# Nanobody substitutions against an archaeal nucleotidyltransferase domain

The target is a nucleotidyltransferase domain-containing protein from Candidatus Woesearchaeota archaeon.

Target sequence: MVKIHNTKKEIIQLLLSHKNREFTIRNIAQNISIDYKTVHGVMQELIRNNLVHAKKIGQTVLCSINPNEFNEDIFIAELSRRENLLKNKDLSSLYSYFKDIKEPFFILLLFGSYASGKNRKGSDIDLMLITNNENTKEKIKSKIALIPWEIHLTQFNSEEFIAMLKTTEFNVGKEAFYNNIILYGIEDYYRMIQYV

Starting nanobody, numbered sequentially along the chain: EVQLVESGGGVVQPGGSLRLSCVASRIISRDNNMAWYRQTPGNQRDWLATIARRRSSIYADSVKGRFTVSRDNAKNTVYLQMNSLRPEDTALYYCRDHNSDYWGQGTLVTVSS

Co-folded model of the target and the binder:
Amino acid sequence: MVKIHNTKKEIIQLLLSHKNREFTIRNIAQNISIDYKTVHGVMQELIRNNLVHAKKIGQTVLCSINPNEFNEDIFIAELSRRENLLKNKDLSSLYSYFKDIKEPFFILLLFGSYASGKNRKGSDIDLMLITNNENTKEKIKSKIALIPWEIHLTQFNSEEFIAMLKTTEFNVGKEAFYNNIILYGIEDYYRMIQYV
Amino acid sequence: EVQLVESGGGVVQPGGSLRLSCVASRIISRDNNMAWYRQTPGNQRDWLATIARRRSSIYADSVKGRFTVSRDNAKNTVYLQMNSLRPEDTALYYCRDHNSDYWGQGTLVTVSS
Repeated sequence: MVKIHNTKKEIIQLLLSHKNREFTIRNIAQNISIDYKTVHGVMQELIRNNLVHAKKIGQTVLCSINPNEFNEDIFIAELSRRENLLKNKDLSSLYSYFKDIKEPFFILLLFGSYASGKNRKGSDIDLMLITNNENTKEKIKSKIALIPWEIHLTQFNSEEFIAMLKTTEFNVGKEAFYNNIILYGIEDYYRMIQYV
Repeated sequence: EVQLVESGGGVVQPGGSLRLSCVASRIISRDNNMAWYRQTPGNQRDWLATIARRRSSIYADSVKGRFTVSRDNAKNTVYLQMNSLRPEDTALYYCRDHNSDYWGQGTLVTVSS
């Protein structure tokens, strides 16, 4: 018997990695290699719980993640997305540089080519720090100075990031919103964007 | 060490316009986020606008549509164009480079009838 919670996690991971795409349930089943009937049942639960938007066009139903909804299932999927990323030993080493930061309430996103898996030799690692705390900013900058890879750090406070998501123009905040892996601050990230 | 000097403040009637300038003592990378804040007595500094990399600009709701931030990297200068000014825009205005921990003296804007 296929575990329902594992199918739910894989569906959410797929949709969180493609926030700007719409899928049929058959497309989802194909992408995660799980049978249509099992995926359909889990998708109905996700739609009922408002984690997935469904819209009907003719006889076709198109599904996408609700990017602002947060619960335990979303949290587990975000942890799993980070776990998968950290199978790369260089990224796992980079991640470990931030383990001992004691200041609370910061969000660190990986975005760009490393988050999408499209990185090439010589690609910079794109990080976004979101915090309202000056001490956290200094600690993160100090850690980055020790990292032997090419890091491109972009930094905002939470108001700035929220404003970037609300504007109509494409910007670096939207780039990071649509295509990220959350390295630190999963709950704080979703609390921040719930008002967008 | 980067020092930022704001200028262009003054007294203006409601409905008027002003352009503030922020000149940096060193070359500002086009990747640096430059922001404008304002402060009234007894209050925290309020964020107004940020110009980010690739000239992306974002605004607080209170000034959206009236204020425009821009940059001239050749002059190491960031501007705040303020239009349709109101008495509640009266404040001390500051710019900030997010990569530095320095605030200048600010430039005073007074909007009064």

However plausible they look, the structures and binding effects described here are computed and have not been measured.

## 1. Position 52

Changing the nanobody's alanine 52 to asparagine, in CDR2, leaves predicted binding about the same. Neither side chain holds a steady contact with the target. Elsewhere, binder Asp31 and His98 gain packing against target His152 and Glu160 respectively, and binder Ser56 hydrogen-bonds to target Glu169, but with no net benefit. The starting design remains the incumbent.

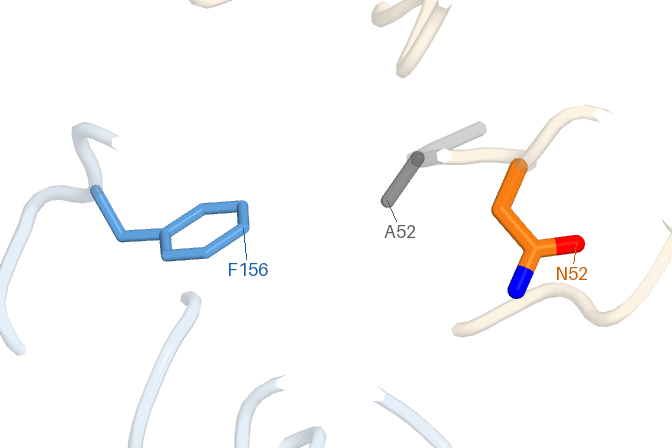
Alanine 52 to asparagine near target Phe156, with the old side chain gray, the new one orange and target residues blue. Only one of the repeated predictions is pictured each time, with dashes for its possible hydrogen bonds; the text goes by what most predictions agree on, which may be fewer bonds.

## 2. Position 98

Substituting histidine 98 to methionine in CDR3 is predicted to impair binding. His98 hydrogen-bonds to Glu160, on a target helix, and the mutant has no reliable docking. Methionine cannot donate a side-chain hydrogen bond to a carboxylate, which may explain the loss.

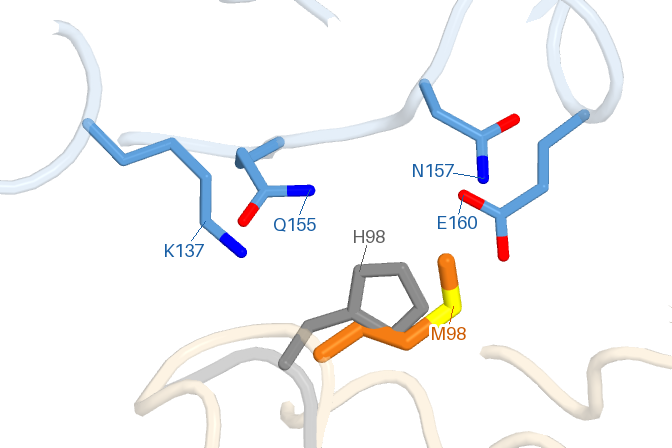
Histidine 98 to methionine, laid onto the earlier pose, with target Lys137, Gln155, Asn157 and Glu160.

## 3. Positions 56 and 58

This CDR2 mutant combines serine 56 to glutamine with isoleucine 58 to valine, and it underperforms in silico. Ser56 only grazes target Phe170 and Asn171, whereas Ile58 rests against target Glu160, Ala163 and Met164. The mutant's placement is uncertain. A shorter valine might cover that helix less well, but the two effects cannot be separated.

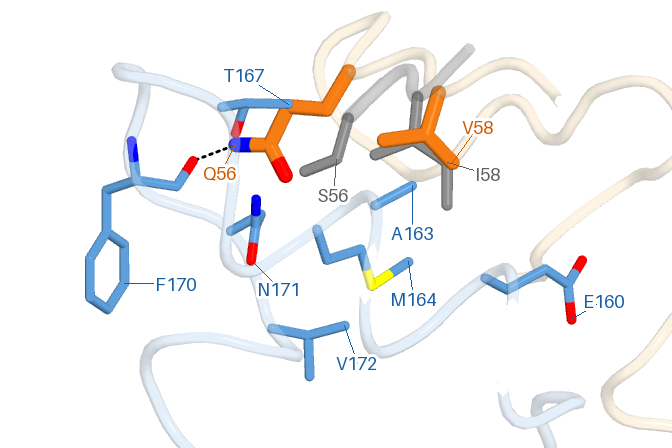
Serine 56 to glutamine and isoleucine 58 to valine, with target residues including Glu160, Ala163, Met164, Phe170 and Asn171.

## 4. Position 31

With aspartate 31 to leucine in CDR1, the modelled interaction gets weaker. Asp31 hydrogen-bonds to His152 on a target strand. Leucine has a similar branched shape but no acceptor in its side chain, and the complex becomes ill defined, suggesting that this polar contact helps locate the starting design.

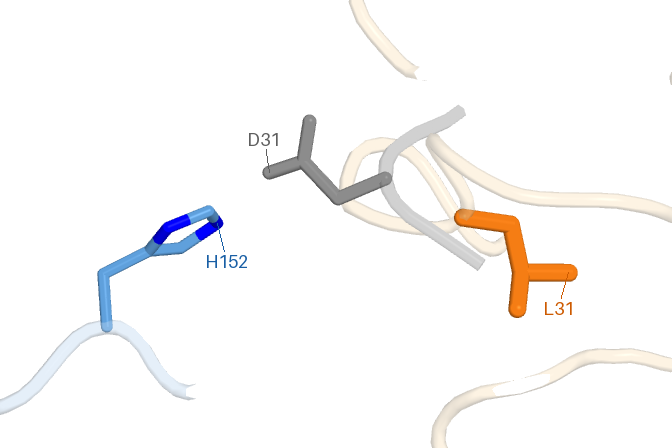
Aspartate 31 to leucine beside target His152.

## 5. Position 50

The mutant carrying threonine 50 to lysine, in CDR2, is predicted to bind worse. Thr50 both hydrogen-bonds to target Glu160 and lies against it. A lysine could in principle form a salt bridge there, yet no convincing arrangement emerges. It is perhaps too long for a site that threonine already reaches.

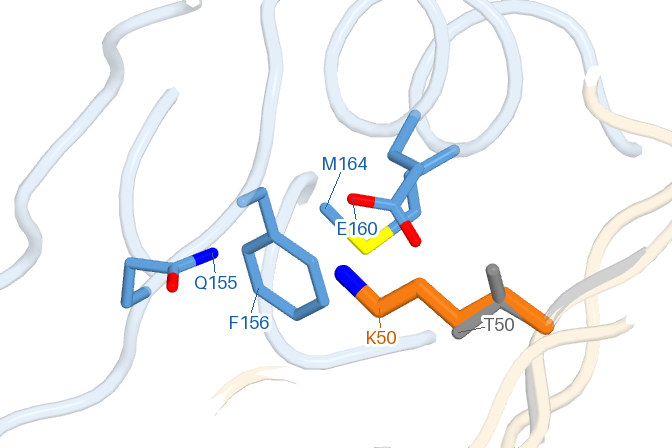
Threonine 50 to lysine, laid onto the earlier pose, with target Gln155, Phe156, Glu160 and Met164.

## 6. Positions 52 and 98

Alanine 52 to arginine, together with histidine 98 to asparagine, weakens the modelled interaction. The first puts a long, charged side chain where alanine has no steady partner, and the second changes a hydrogen-bonding partner of target Glu160. With the docking unresolved, this mutant alone cannot tell us which matters.

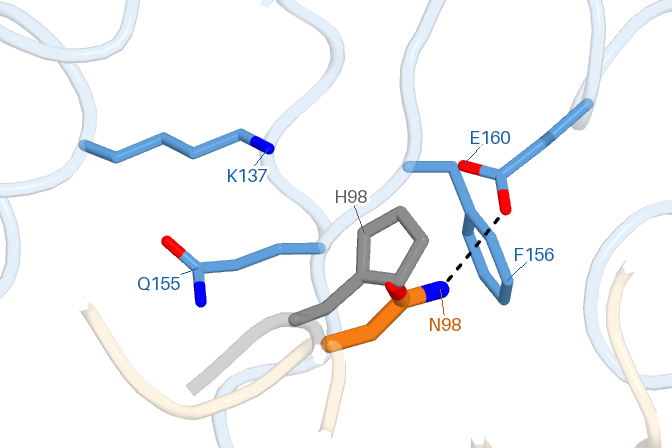
Histidine 98 to asparagine, with target Lys137, Gln155, Phe156 and Glu160.

## 7. Position 96

Trimming arginine 96 to alanine in CDR3 is predicted to impair binding. Arg96 forms a salt bridge with target Glu134, though it also lies near the like charge of target Lys137. Without it the nanobody finds no dependable position, so the arginine apparently contributes more than that repulsion costs.

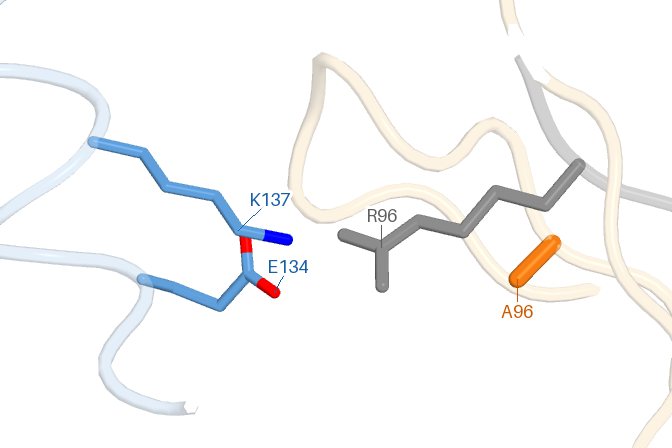
Arginine 96 to alanine, with target Glu134 and Lys137.

## 8. Positions 31 and 56

Pairing aspartate 31 to glutamate with serine 56 to glycine gives a mutant that underperforms in silico. Its contacts cannot be read with confidence. Glutamate keeps the charge but might overshoot target His152, while glycine removes a marginal contact with target Phe170 and Asn171 and may loosen CDR2. Either could be responsible.

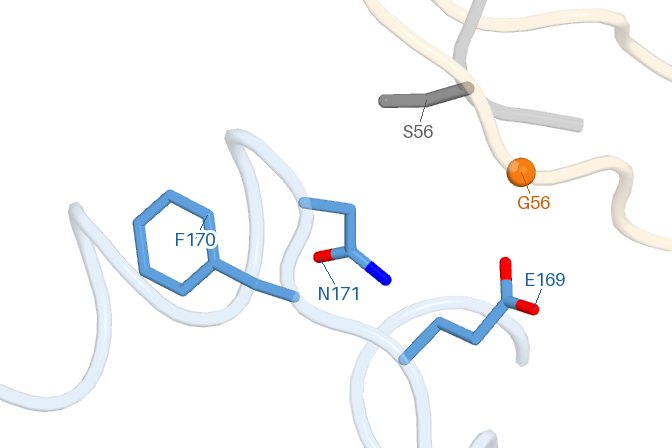
Serine 56 to glycine, with target Glu169, Phe170 and Asn171.

## 9. Positions 31 and 50

The modelled interaction also gets weaker with aspartate 31 to alanine plus threonine 50 to asparagine. Alanine cannot keep the side-chain hydrogen bond to target His152, and asparagine offers target Glu160 a donor of different shape and reach. No clear binding mode remains to apportion the loss.

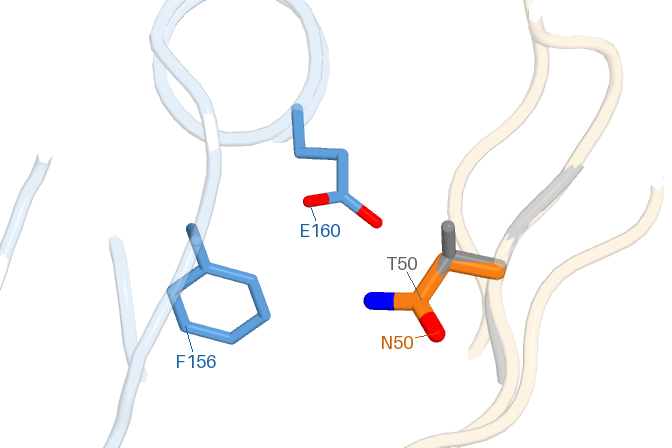
Threonine 50 to asparagine, laid onto the earlier pose, with target Phe156 and Glu160.

## 10. Position 50

Threonine 50 to tyrosine is predicted to bind worse than the incumbent. Tyrosine retains a hydroxyl, but carries it at the far end of a ring, and Thr50's close fit against target Glu160 gives way to an uncertain complex. Taken with lysine, this suggests limited room at position 50.

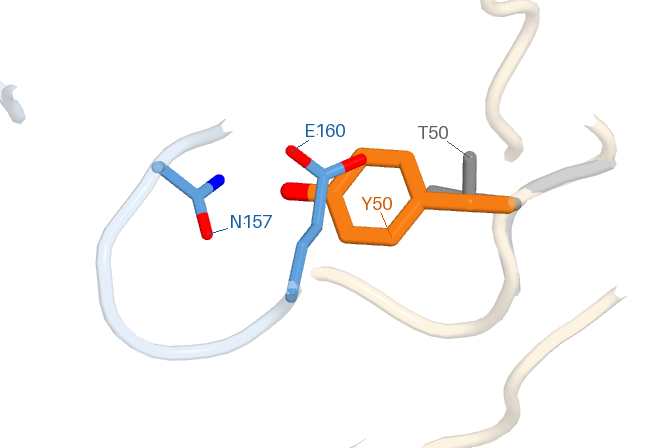
Threonine 50 to tyrosine, laid onto the earlier pose, with target Asn157 and Glu160.

## 11. Positions 33 and 99

Asparagine 33 to arginine in CDR1 and asparagine 99 to aspartate in CDR3 together underperform in silico. Asn33 hydrogen-bonds to the backbone of target Gln155 and leans on Phe156, while Asn99 makes a backbone hydrogen bond with target Lys141. The mutant does not dock convincingly. Bulk at 33 or the new charges could be the cause, and the starting design is still the incumbent.

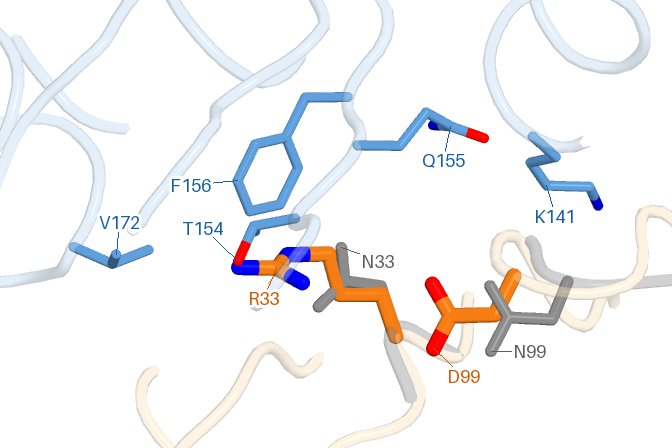
Asparagine 33 to arginine and asparagine 99 to aspartate, laid onto the earlier pose, with target residues including Lys141, Gln155 and Phe156.

## 12. Position 98

On its own, histidine 98 to asparagine is predicted to improve binding. Asn98 keeps the hydrogen bond to target Glu160, and the binder's framework Tyr37 gains one to target Asn157. The smaller amide may let the surfaces settle together while preserving the donor that methionine lacks. This also points to Arg52 as the liability in mutant 6. The Asn98 design becomes the incumbent.

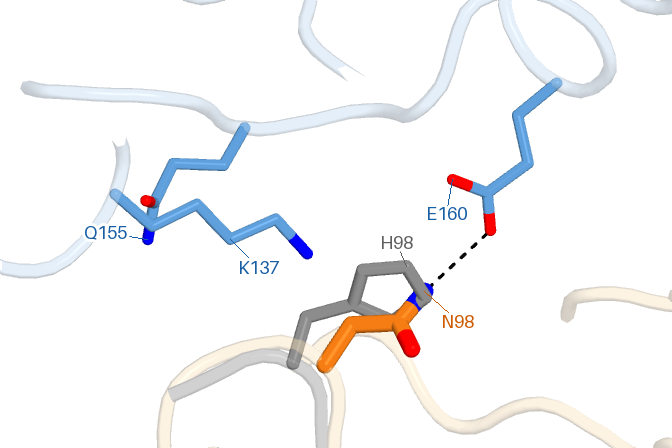
Histidine 98 to asparagine, with target Lys137, Gln155 and Glu160.

## 13. Positions 33 and 100

Combining asparagine 33 to isoleucine with serine 100 to aspartate makes the modelled interaction far weaker. Isoleucine gives up the side-chain donor available to the backbone of target Gln155, and aspartate adds charge to CDR3 where Ser100 just brushes target Lys141. The resulting placement is too uncertain to explain the drop.

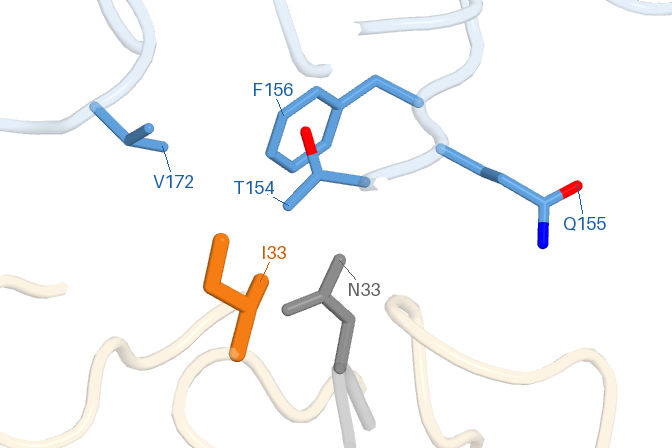
Asparagine 33 to isoleucine, with target Thr154, Gln155, Phe156 and Val172.

## 14. Positions 33 and 56

Asparagine 33 to isoleucine, now with serine 56 to glutamine, outperforms the incumbent in silico by a wide margin. Ile33 loses the hydrogen bond to target Gln155 but stays against Phe156, a natural partner for a hydrophobic side chain. Gln56 reaches over to lie on target Glu169, where serine has no steady contact.

The surrounding network shifts too. Binder Arg96 moves its salt bridge from target Glu134 to Glu160, which also gains a hydrogen bond from binder Tyr37 but loses its packing with Thr50. Binder Asn98 pairs backbone to backbone with target Gln155, perhaps compensating for Asn33.

Neither substitution is tested alone, so the credit belongs to the pair, and both are carried forward. Their compatibility here casts suspicion on Asp100 in mutant 13 and, less directly, Val58 in mutant 3.

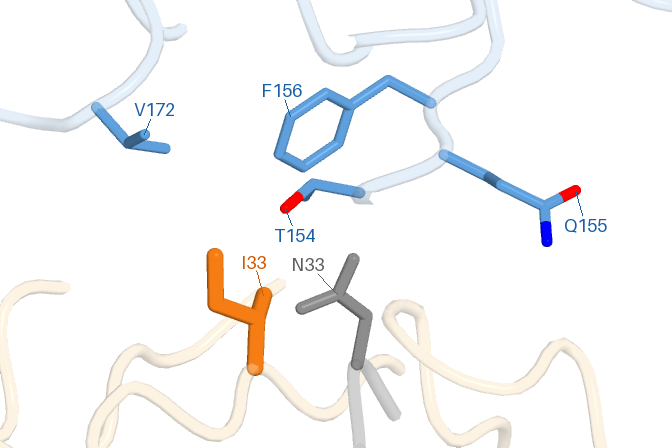
Asparagine 33 to isoleucine, with target Thr154, Gln155, Phe156 and Val172.

## 15. Position 99

With asparagine 99 to phenylalanine, the nanobody is predicted to bind far worse. In the incumbent, Asn99 hydrogen-bonds to target Thr154. Phe99 instead lies against target Lys141 and Leu153 and makes a backbone hydrogen bond with Lys141.

Binder Asp31 returns to target His152 and Arg96 to target Glu134, while the Tyr37 and Arg96 links to target Glu160 disappear, along with Asn98's backbone pairing. The ring seems to gain local packing at the expense of the more valuable central network, and it is not kept.

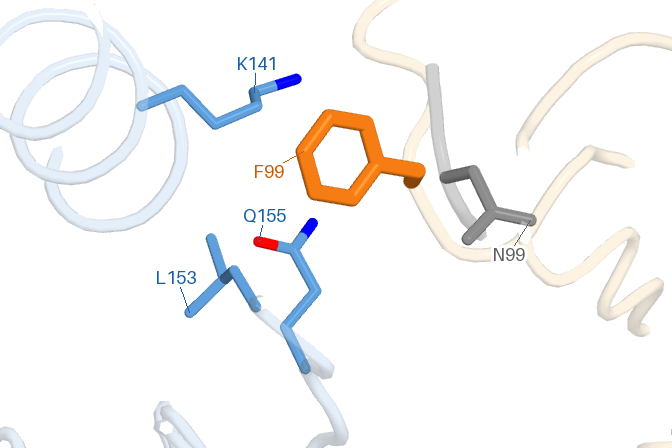
Asparagine 99 to phenylalanine, with the old binder laid onto the new pose and target Lys141, Leu153 and Gln155 drawn.

## 16. Position 52

The modelled interaction gets stronger with alanine 52 to leucine. Where alanine makes no lasting contact, leucine nestles against target Met164 and Asn171. Nearby, binder Gln56 gains hydrogen bonds to target Thr167 and Asn171 and packs against the latter. Leucine plausibly fills a partly hydrophobic gap that suits polar asparagine and charged arginine less well, although those were tried on earlier backgrounds. Leu52 joins the incumbent.

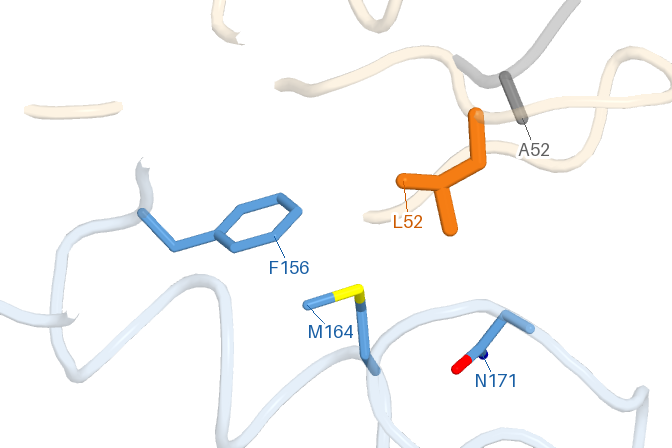
Alanine 52 to leucine, with target Phe156, Met164 and Asn171.

## 17. Position 102

Tyrosine 102 to phenylalanine in CDR3 performs about the same in silico. Both rings merely skim target Lys141, so the hydroxyl appears to matter little. The incumbent keeps its tyrosine.

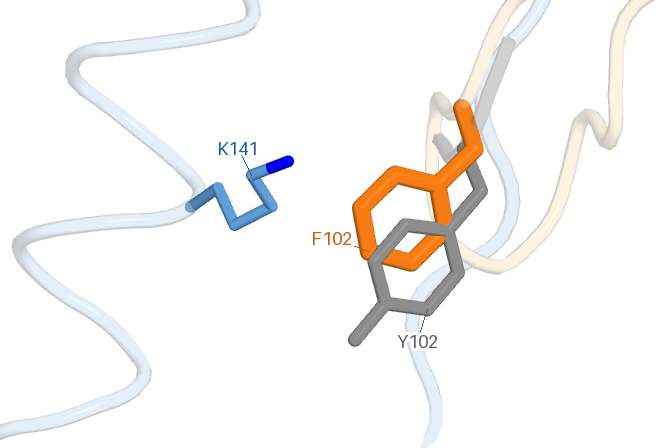
Tyrosine 102 to phenylalanine near target Lys141.

## What the predictions favor

The best design is mutant 16, carrying Ile33, Leu52, Gln56 and Asn98. It is predicted to bind far better than the start, with a confidently modelled interface.

Final sequence: EVQLVESGGGVVQPGGSLRLSCVASRIISRDNIMAWYRQTPGNQRDWLATILRRRQSIYADSVKGRFTVSRDNAKNTVYLQMNSLRPEDTALYYCRDNNSDYWGQGTLVTVSS

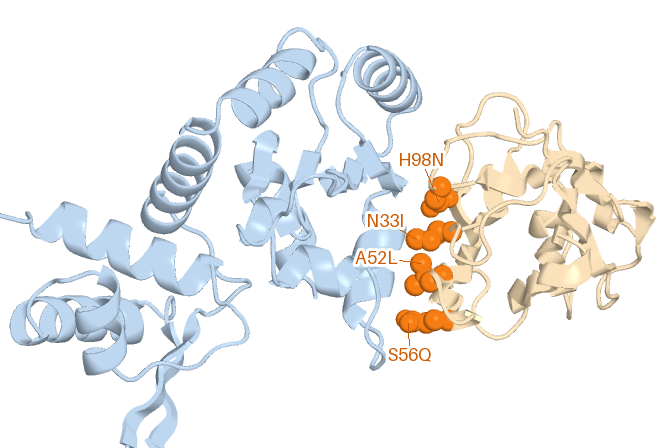
The final complex, with the target pale blue, the binder pale orange and side chains that differ from the start as orange spheres.

The predictions favor surrounding target Glu160 with donors: binder Tyr37, Trp47, Thr50 and Asn98 hydrogen-bond to it, and Arg96 supplies a salt bridge. Positions 50 and 98 appear to need compact polar side chains.

Hydrophobic side chains cover the adjoining surface. Binder Trp47 and Ile58 lie along the target helix from Glu159 to Met164, Leu52 meets target Met164 and Asn171, and Ile33 meets target Phe156. Ile33 is supported only in company with Gln56, whose long, neutral side chain hydrogen-bonds to the target loop at Thr167, Asn171 and the Phe170 backbone.

Along the target strand, the models favor small amides, with binder Asn98 pairing with target Gln155 and Asn99 bonding to target Thr154. Binder Asp31 seems to matter in the starting arrangement, but has no steady contact in the final one. Some like charges remain close, binder Arg96 to target Lys137 and binder Asp101 to target Glu134 and Glu138, and whether they can be usefully relieved is unresolved.

The predictions argue against lysine or tyrosine at 50, methionine at 98, alanine at 96, phenylalanine at 99 and probably arginine at 52. Aspartate at 100 and valine at 58 are suspect only from paired substitutions. Above all, they favor added packing only when it leaves the network around target Glu160 and Gln155 intact.